# A nanobody at the exposed phenylalanine of a cyanobacterial repressor

A phenylalanine on a surface loop was the landmark of this site, with a hydrophobic patch beside it and acidic side chains around the rim. The target was the cytotoxic translational repressor of a toxin-antitoxin stability system from Cyanobacteriota, and the binder was a nanobody. All structures and binding effects described here were computed, not measured.

Target sequence: MATRYHLKVHPKVTSEDVHILPEDLKTDFEEIFKPVLQEDPHKCDFLPWHNLTGGLQNYRALEIEWEGDPNAYRLVYRICEKPAPKRVEILSFAEHDPAYEKAKERLRRRRNK

Starting nanobody: QVQLQESGGGLVQAGGSLRLSCAASGSDFSSYVFDWDRQAPGKQRELVATILRTRRTYYADSVKGRFTISRDNAKNTVYLQMNSLKPEDTAVYYCNAWRFPETGGKEEYWGQGTQVTVSS

Here is the predicted structure of the unmutated complex.
């Protein structure tokens, strides 16, 4: 049995990003996306994802459809195996371009601390 | 507990259509995510389609545009409309219900399966 990953959600995902999501995506975030990532963030069950590059090197994005558009939303995260405990860090969850812009800004601020 | 019973399978010619049904008995139908999976002889079971309790859907690339998953929470039933069927769609189709309860790991139930055979 694989051990579940810990979940570290960036504070601005909770305080900003979630509040502007459609209600159904708020529901899916808590009931599906979080648990799926905790169970196996490498496979992500049925959820499509891809690796990111450049300023988001080593991050991934879940590809989240809305109203038939598979490019509508992105959930940006990374998988941290070390140091213990292993965890998934969620950096942003927003419409496509804002998701990447917010992720880059939030990552830059973390590095400057 | 949830029990699932698939129906609607059968023999159909290529290019034809079938509609599968998955009747659920037990409590709390509306809280589950439902999948249709399929397994051809000698192959591994593969995901075909998923429908969330918010009715958002996901499809395998091999069936996109041809298959449609839907749910009727009032009738406790999930459907798979299969159009433009190909011989490669021949398999046993399984209904699966699952969720992540607040206090635990994945809760999951499977049906017995229904055979779909697509002839040339």
């Amino acid at each position: 049995m694989a051990t579940r990953y810990h979940l570290k959600v960036h504070p601005k995902v909770t305080s900003e990003d979630v509040h502007i999501l459609p209600e159904d995506l708020k529901t899916d975030f808590e009931e599906i996306f979080k648990p799926v990532l905790q169970e196996d963030p490498h496979k992500c069950d049925f959820l499509p994802w891809h690796n990111l590059t450049g300023g988001l090197q080593n991050y991934r994005a879940l590809e989240i459809e809305w109203e038939g558009d598979p490019n509508a939303y992105r959930l940006v995260y990374r998988i941290c195996e070390k140091p213990a405990p292993k965890r998934v860090e969620i950096l942003s969850f927003a419409e496509h371009d804002p998701a990447y812009e917010k992720a880059k800004e939030r990552l830059r601020r973390r590095r400057n601390k | 507990q949830v029990q699932l019973q698939e129906s609607g399978g059968g023999l159909v010619q290529a290019g034809g259509s079938l509609r599968l049904s998955c009747a659920a008995s037990g409590s709390d139908f509306s809280s589950y995510v439902f999948d249709w999976d399929r397994q051809a002889p000698g192959k591994q079971r593969e995901l075909v389609a998923t429908i969330l309790r918010t009715r958002r859907t996901y499809y395998a690339d091999s069936v996109k545009g041809r298959f449609t998953i839907s749910r009727d929470n009032a009738k406790n039933t999930v459907y798979l409309q299969m159009n433009s069927l190909k011989p490669e769609d021949t398999a046993v189709y399984y209904c699966n219900a699952w969720r992540f309860p607040e206090t635990g790991g994945k809760e999951e139930y499977w049906g017995q399966g229904t055979q779909v055979t697509v002839s040339s």

Residues are numbered sequentially along each chain, not by an antibody scheme. In the starting model, binder L47, T50, L52, Y58 and W98 gathered around that phenylalanine, target F46. Each mutant carried swaps in the binder and was built from, and compared with, the best design so far, called the current lead.

## CDR2 and CDR3 around the F46 loop

Carrying L52H/K106R, the nanobody was probably a far weaker binder than the current lead. L52 had rested against target D28, I32 and F46, while K106 formed a salt bridge with target D45. The mutant could not be placed reliably. Arginine kept the positive charge, so a polar histidine in a largely hydrophobic spot was the likelier culprit.

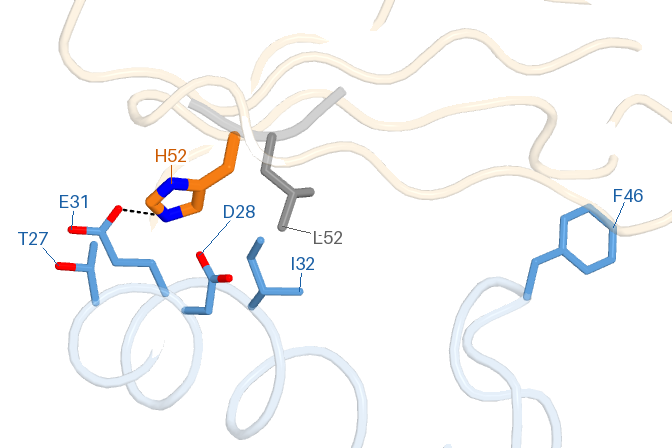
L52H is shown with the old side chain in gray, the new one in orange, and target residues including D28, I32 and F46 in blue. Only one of the repeated predictions is pictured each time, with dashes for its possible hydrogen bonds; some don't hold up in repeat predictions, and the text doesn't count them.

T54R/R56Y/Y58L yielded a binder predicted to grip the target far less firmly. T54 had hydrogen-bonded to target D28, R56 had paired with target D28 and E65, and Y58 had lain across target F46, L47 and P48. No dependable complex emerged, and the loss could not be assigned to any one swap.

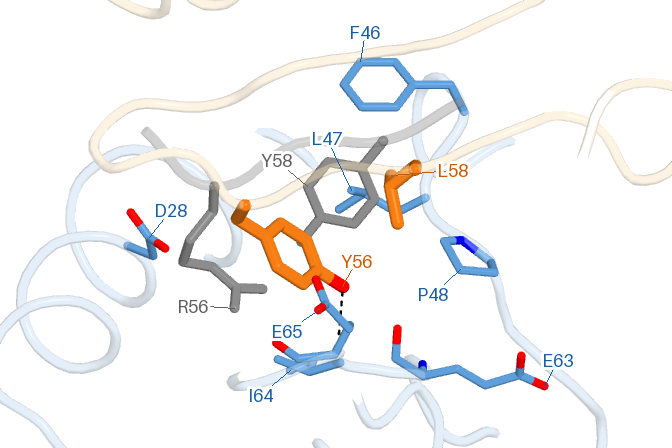
R56Y and Y58L are shown near target D28, F46, P48 and E65.

F100V/K106N sharply weakened predicted affinity. F100 had covered target P35, and K106 had supplied the charge opposite target D45. The mutant's position was uncertain, but shrinking one side chain and neutralizing the other plausibly left CDR3 with too little hold.

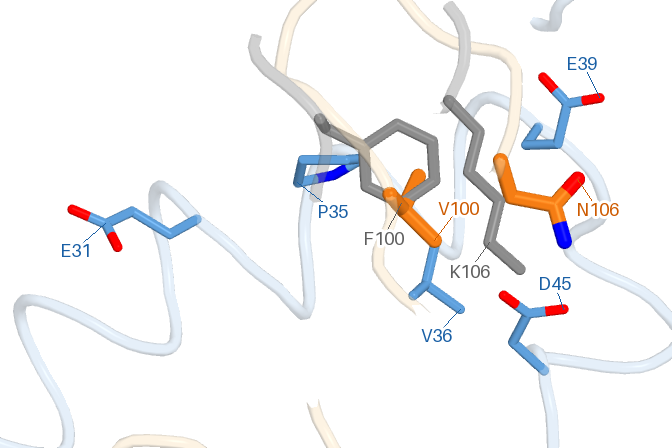
F100V and K106N are shown near target P35, V36, E39 and D45.

Modelled binding after T54P/Y58T was far worse than that of the current lead, and no trustworthy arrangement was found. Proline lacked the hydroxyl that T54 had offered target D28, and threonine was probably too short to replace the ring over target F46, L47 and P48.

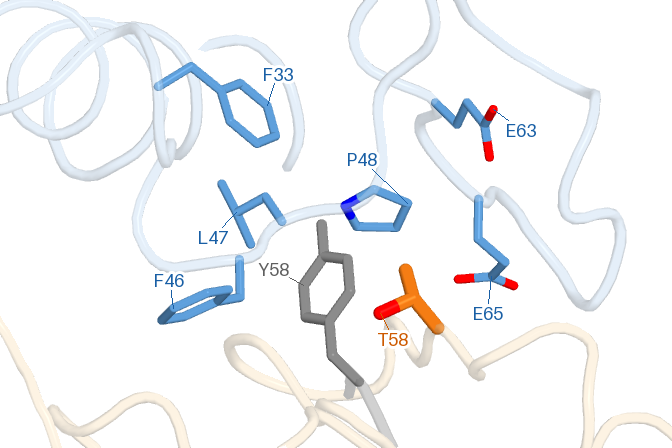
Y58T is shown near target F46, L47 and P48.

## The E31 edge and the outer loops

The R53G/R56S/G104N variant was predicted to be much the weaker binder. R53 had bridged to target E31 and R56 to target D28 and E65, whereas G104 only grazed target R4. The mutant had no well-defined placement. Removing both arginines together may have cost too much attraction to the acidic rim, though the added glycine could also have loosened CDR2.

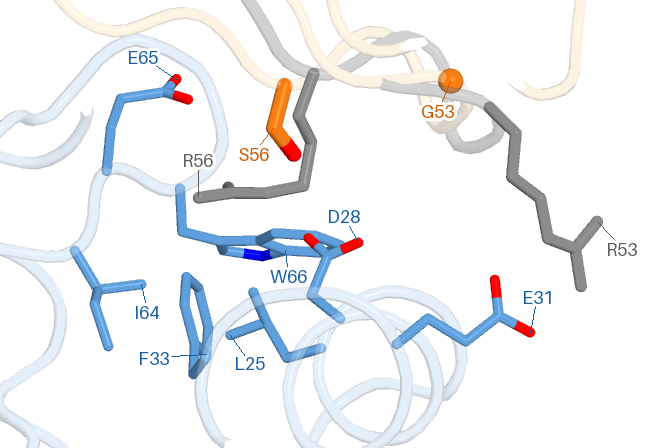
R53G and R56S are shown near target D28, E31, E65 and W66.

The predicted outcome for R53P was a large gain, and this mutant became the current lead. Proline gave up the salt bridge to target E31 and made no lasting contact itself, but its neighbors shifted. R56 lost its bridge to target D28 and its hydrogen bond to the backbone of target E65, while the T57 backbone and Y58 gained hydrogen bonds to E65. Proline restricts backbone motion, so it may have settled CDR2 into a better fit, despite binder D35 now lying near the like-charged target D45.

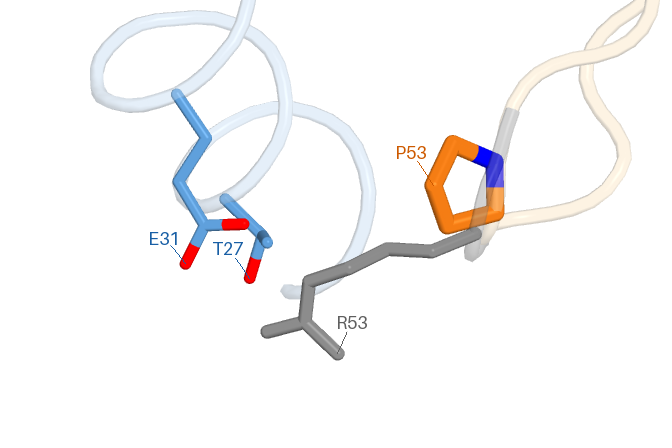
R53P is shown beside target T27 and E31.

Carrying T50G/Y58T/F100Y, the nanobody probably bound far more weakly than the current lead. Glycine abandoned the contact of T50 with target F46. Y58 had stretched from target F46 to E65, but threonine reached only P48. Y100 kept the contacts of F100 with target P35, V36 and E39, which suggested that the damage lay mainly in CDR2.

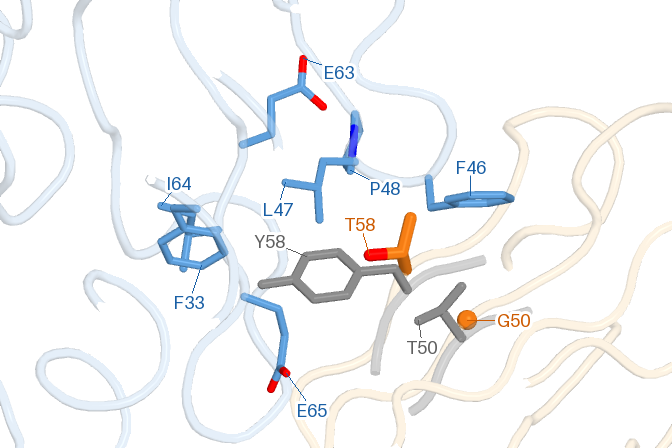
T50G and Y58T are shown near target F46, P48, I64 and E65.

S31N yielded a binder expected to grip about as firmly as the current lead, and it was not kept. Neither side chain at this CDR1 position made a persistent contact, so there was presumably little to gain or lose.

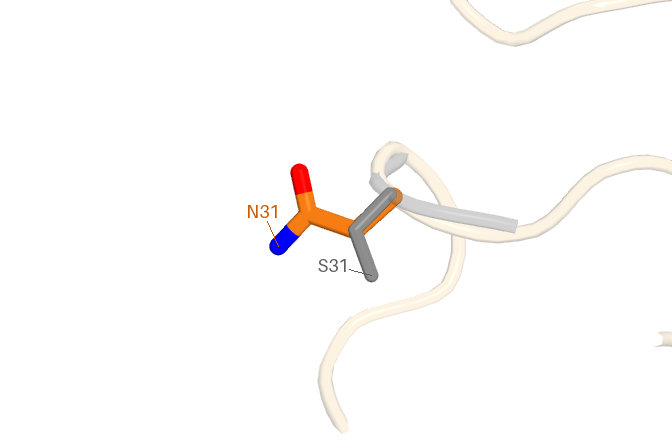
S31N is shown with no target residue near enough to draw.

## From the D28 helix across to E65

L52K/R56K greatly lowered predicted affinity. L52 had touched target D28 and F46, and R56 now paired with target D24 and E65 while leaning on W66. The mutant could not be positioned with confidence. Position 56 kept its charge, so pressing a charged lysine against target F46 seemed the greater liability.

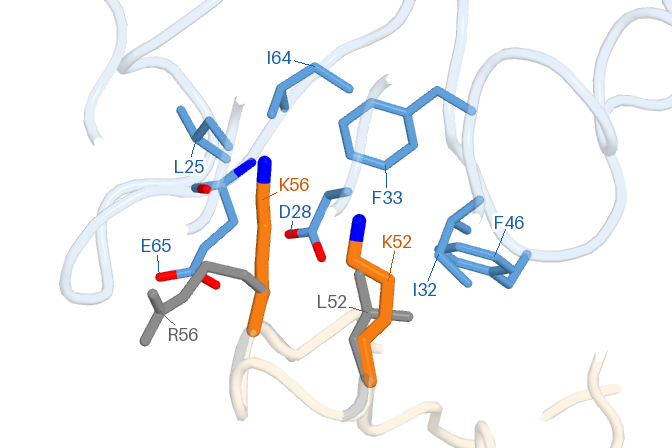
L52K and R56K are shown near target D28, I32, F46 and E65, with the variant laid onto the earlier design's pose.

Predicted binding after T54R/T57Y was worse than that of the current lead. R54 replaced the threonine's hydrogen bond with salt bridges to target D28 and E31, but Y57 lost the backbone hydrogen bond to target E65. T50 also came away from target F46. The added charge pairs apparently did not repay a looser fit elsewhere.

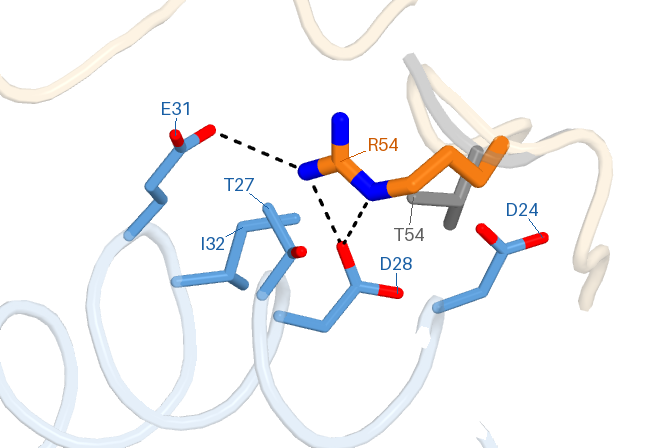
T54R is shown near target D24, T27, D28 and E31.

The T54K/Y58N variant was computed to be by far the weaker binder, with no reliable docking arrangement. Lysine put a long chain where T54 had fitted closely against target D24, T27 and D28. Asparagine removed the broad ring spanning target F46 to E65, probably more than an extra charge could offset.

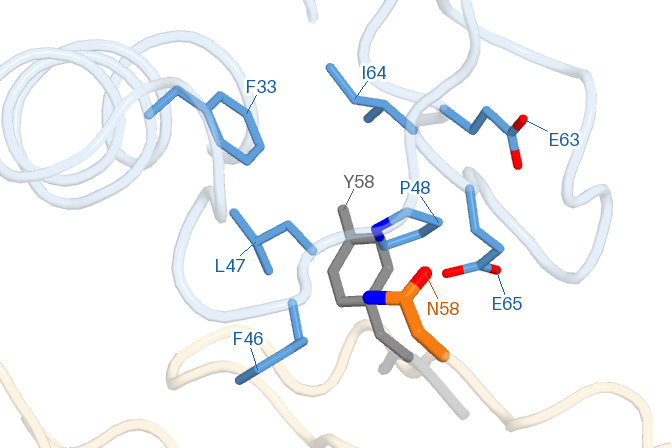
Y58N is shown near target F46, P48, I64 and E65.

## The aromatic contacts and the acidic rim

The modelled outcome for W98L/F100A was a heavy loss. W98 had pressed on target F46, and F100 on target P35, V36 and E39. The mutant's placement was unresolved. Both replacements were still hydrophobic, which suggested that size or ring shape mattered on this patch.

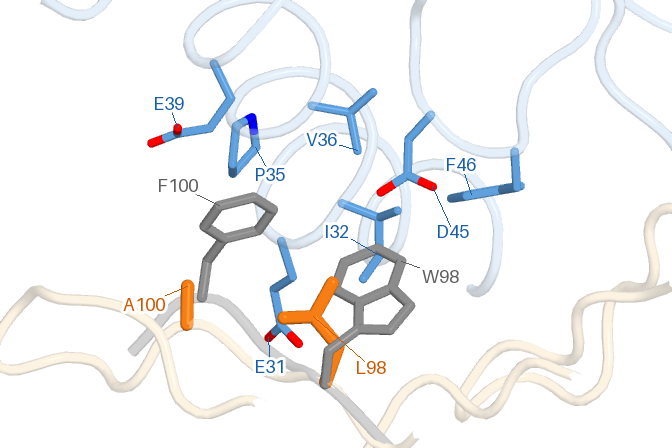
W98L and F100A are shown near target P35, V36, E39 and F46, with the variant laid onto the earlier design's pose.

Carrying Y58F/F100Y/K106R, the nanobody was probably a much weaker binder, although each swap was conservative. F58 still covered target F46, L47 and P48 but lost I64 and the hydrogen bond to the E65 backbone, and T57 also let go of E65. Y100 touched only target P35, while R106 preserved the bridge to target D45. The missing hydroxyl at 58 was a plausible cause, but it was not tested alone.

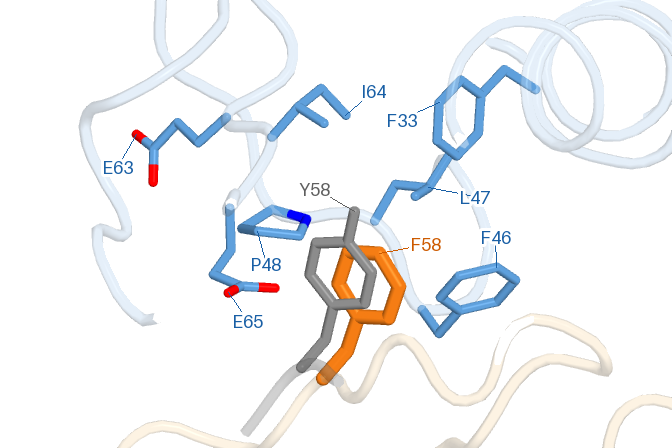
Y58F is shown near target F46, P48, I64 and E65.

T54S yielded a binder predicted to hold the target less firmly than the current lead. Serine kept the hydrogen bond to target D28 and the contact with D24, but no longer nestled against T27 and D28. In this setting, the methyl group of threonine seemed to supply useful packing.

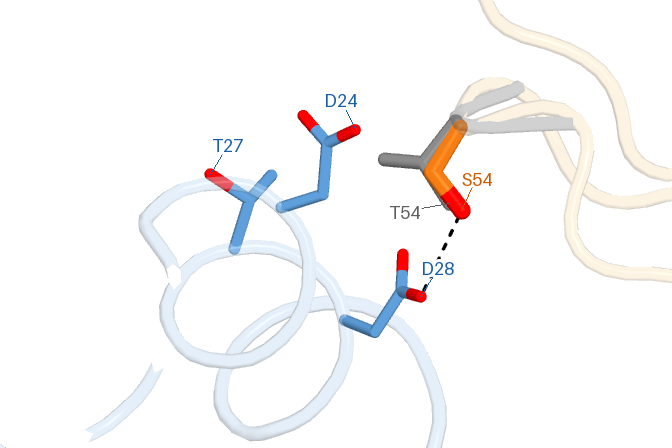
T54S is shown beside target D24, T27 and D28.

T57Y/W98N cut predicted affinity steeply. Small, polar N98 scarcely reached target F46, which the tryptophan had covered. Y57 lay against target E65 without the former backbone hydrogen bond, and Y58 lost its hold on E65 too. Either the exposed phenylalanine or the missing bonds could have explained the loss.

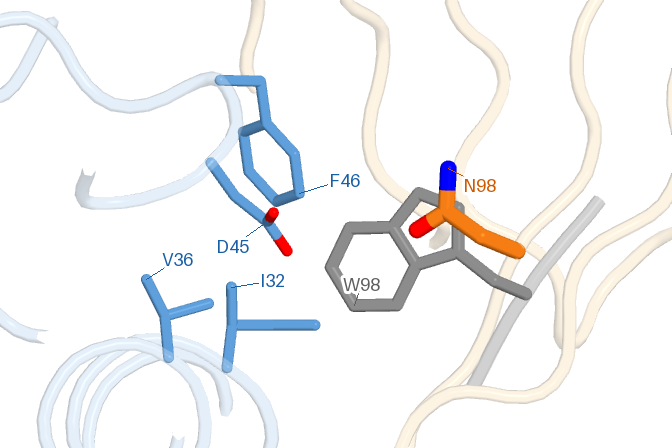
W98N is shown near target I32, V36, D45 and F46.

Computed binding after T50F/L52I/Y58W was far worse than that of the current lead. All the original side chains had met target F46, and the mutant had no convincing fit. Larger rings and a differently branched chain may have crowded a space that was already filled.

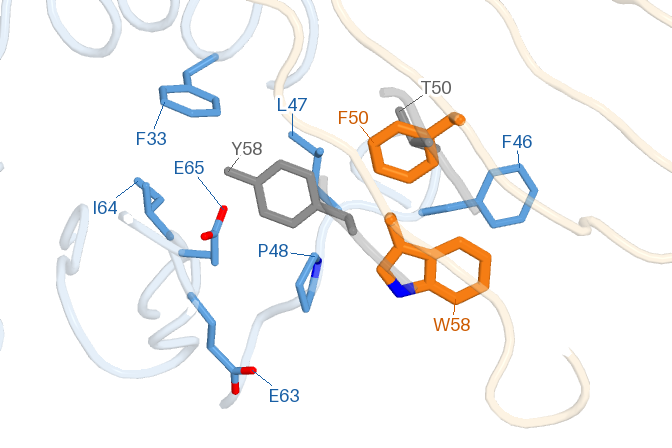
T50F and Y58W are shown near target F33, F46, P48 and E65.

The E102P/K106R variant was predicted to be the stronger binder, and it became the current lead. K106 had paired with target D45 alone, whereas the broader guanidinium group of R106 reached both E39 and D45. Position 102 made no regular contact before or after, though proline may have stiffened CDR3 and did remove a negative charge. Since K106R had also appeared in losing mutants, it could not take sole credit.

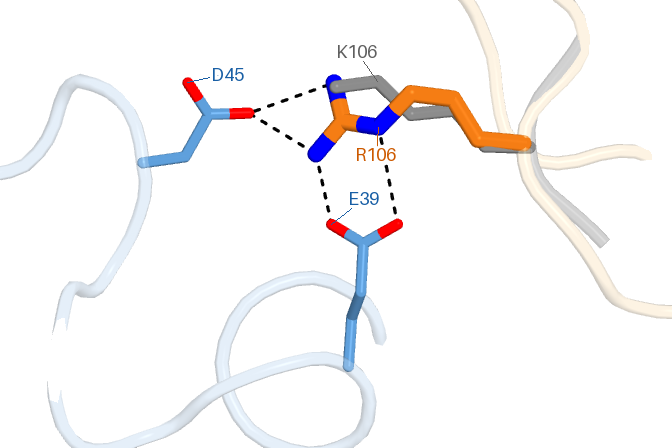
K106R is shown with target E39 and D45.

The predicted outcome for T50Y/T54R/F100M was a large loss, and the complex could not be modelled reliably. Bulky side chains replaced the threonines against target F46 and D28, and flexible methionine replaced the ring on target P35, V36 and E39. Crowding and lost packing were both possible explanations.

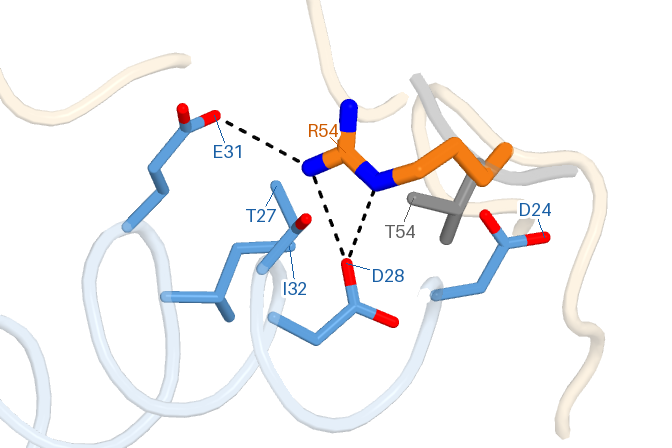
T54R is shown near target D24, T27, D28 and E31.

Carrying P53R/T54S/R56S, the nanobody was probably a stronger binder, and it replaced the current lead. Unlike the proline, R53 lay against target E31 and formed a salt bridge with it. S54 gave up the threonine's packing on target D24, T27 and D28, but kept the D28 hydrogen bond and touched W66. R56 had by then only leaned on target W66, whereas S56 hydrogen-bonded to the E65 backbone. Binder L52 also reached target F33, and binder D35 no longer sat close to target D45.

T54S alone had been a predicted loss, and reversing R53P undid an earlier predicted gain, so the swaps probably depended on one another. The smaller residue at 56 may have let CDR2 engage target E31 and E65 together.

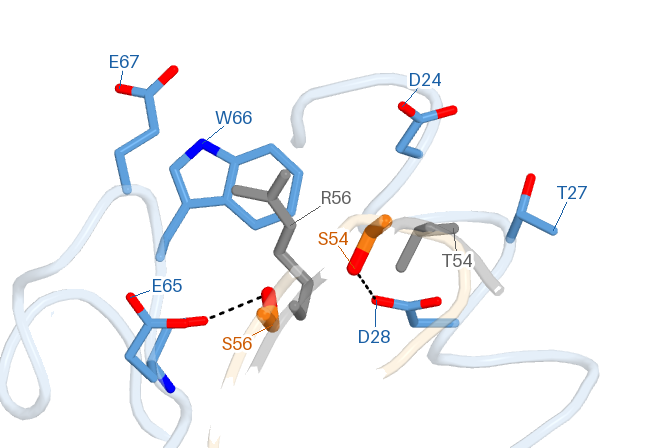
T54S and R56S are shown near target D28, E65 and W66.

## What the target wanted

That last mutant was the best design overall. It differed from the start by T54S/R56S/E102P/K106R, had a confidently modelled interface, and was predicted to bind far better.

Final nanobody: QVQLQESGGGLVQAGGSLRLSCAASGSDFSSYVFDWDRQAPGKQRELVATILRSRSTYYADSVKGRFTISRDNAKNTVYLQMNSLKPEDTAVYYCNAWRFPPTGGREEYWGQGTQVTVSS

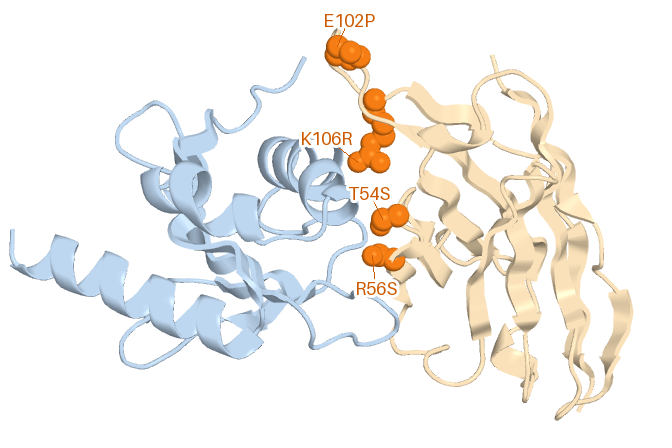
The final complex is shown with the target in pale blue, the binder in pale orange, and side chains that differ from the start as orange spheres.

The predictions favored a close-fitting cover for target F46: binder L47, a small T50, an aliphatic L52 and the large ring of W98. They favored tyrosine at 58, spanning target F46 to E65 and hydrogen-bonding to the E65 backbone, and phenylalanine at 100 over target P35, V36 and E39.

At the acidic rim, the preferred combination was small hydroxyl side chains at 54 and 56, facing target D28 and E65, with T57 holding E65 through its backbone. Arginines suited the edges, at 53 for target E31 and at 106 for target E39 and D45, the latter together with P102.

The predictions disfavored mutants with polar or charged residues at 52, bulk at 50, long basic chains at 54, tyrosine at 57, or lost rings at 58, 98 and 100. Those warnings came from combined swaps, so they applied less surely to each position alone.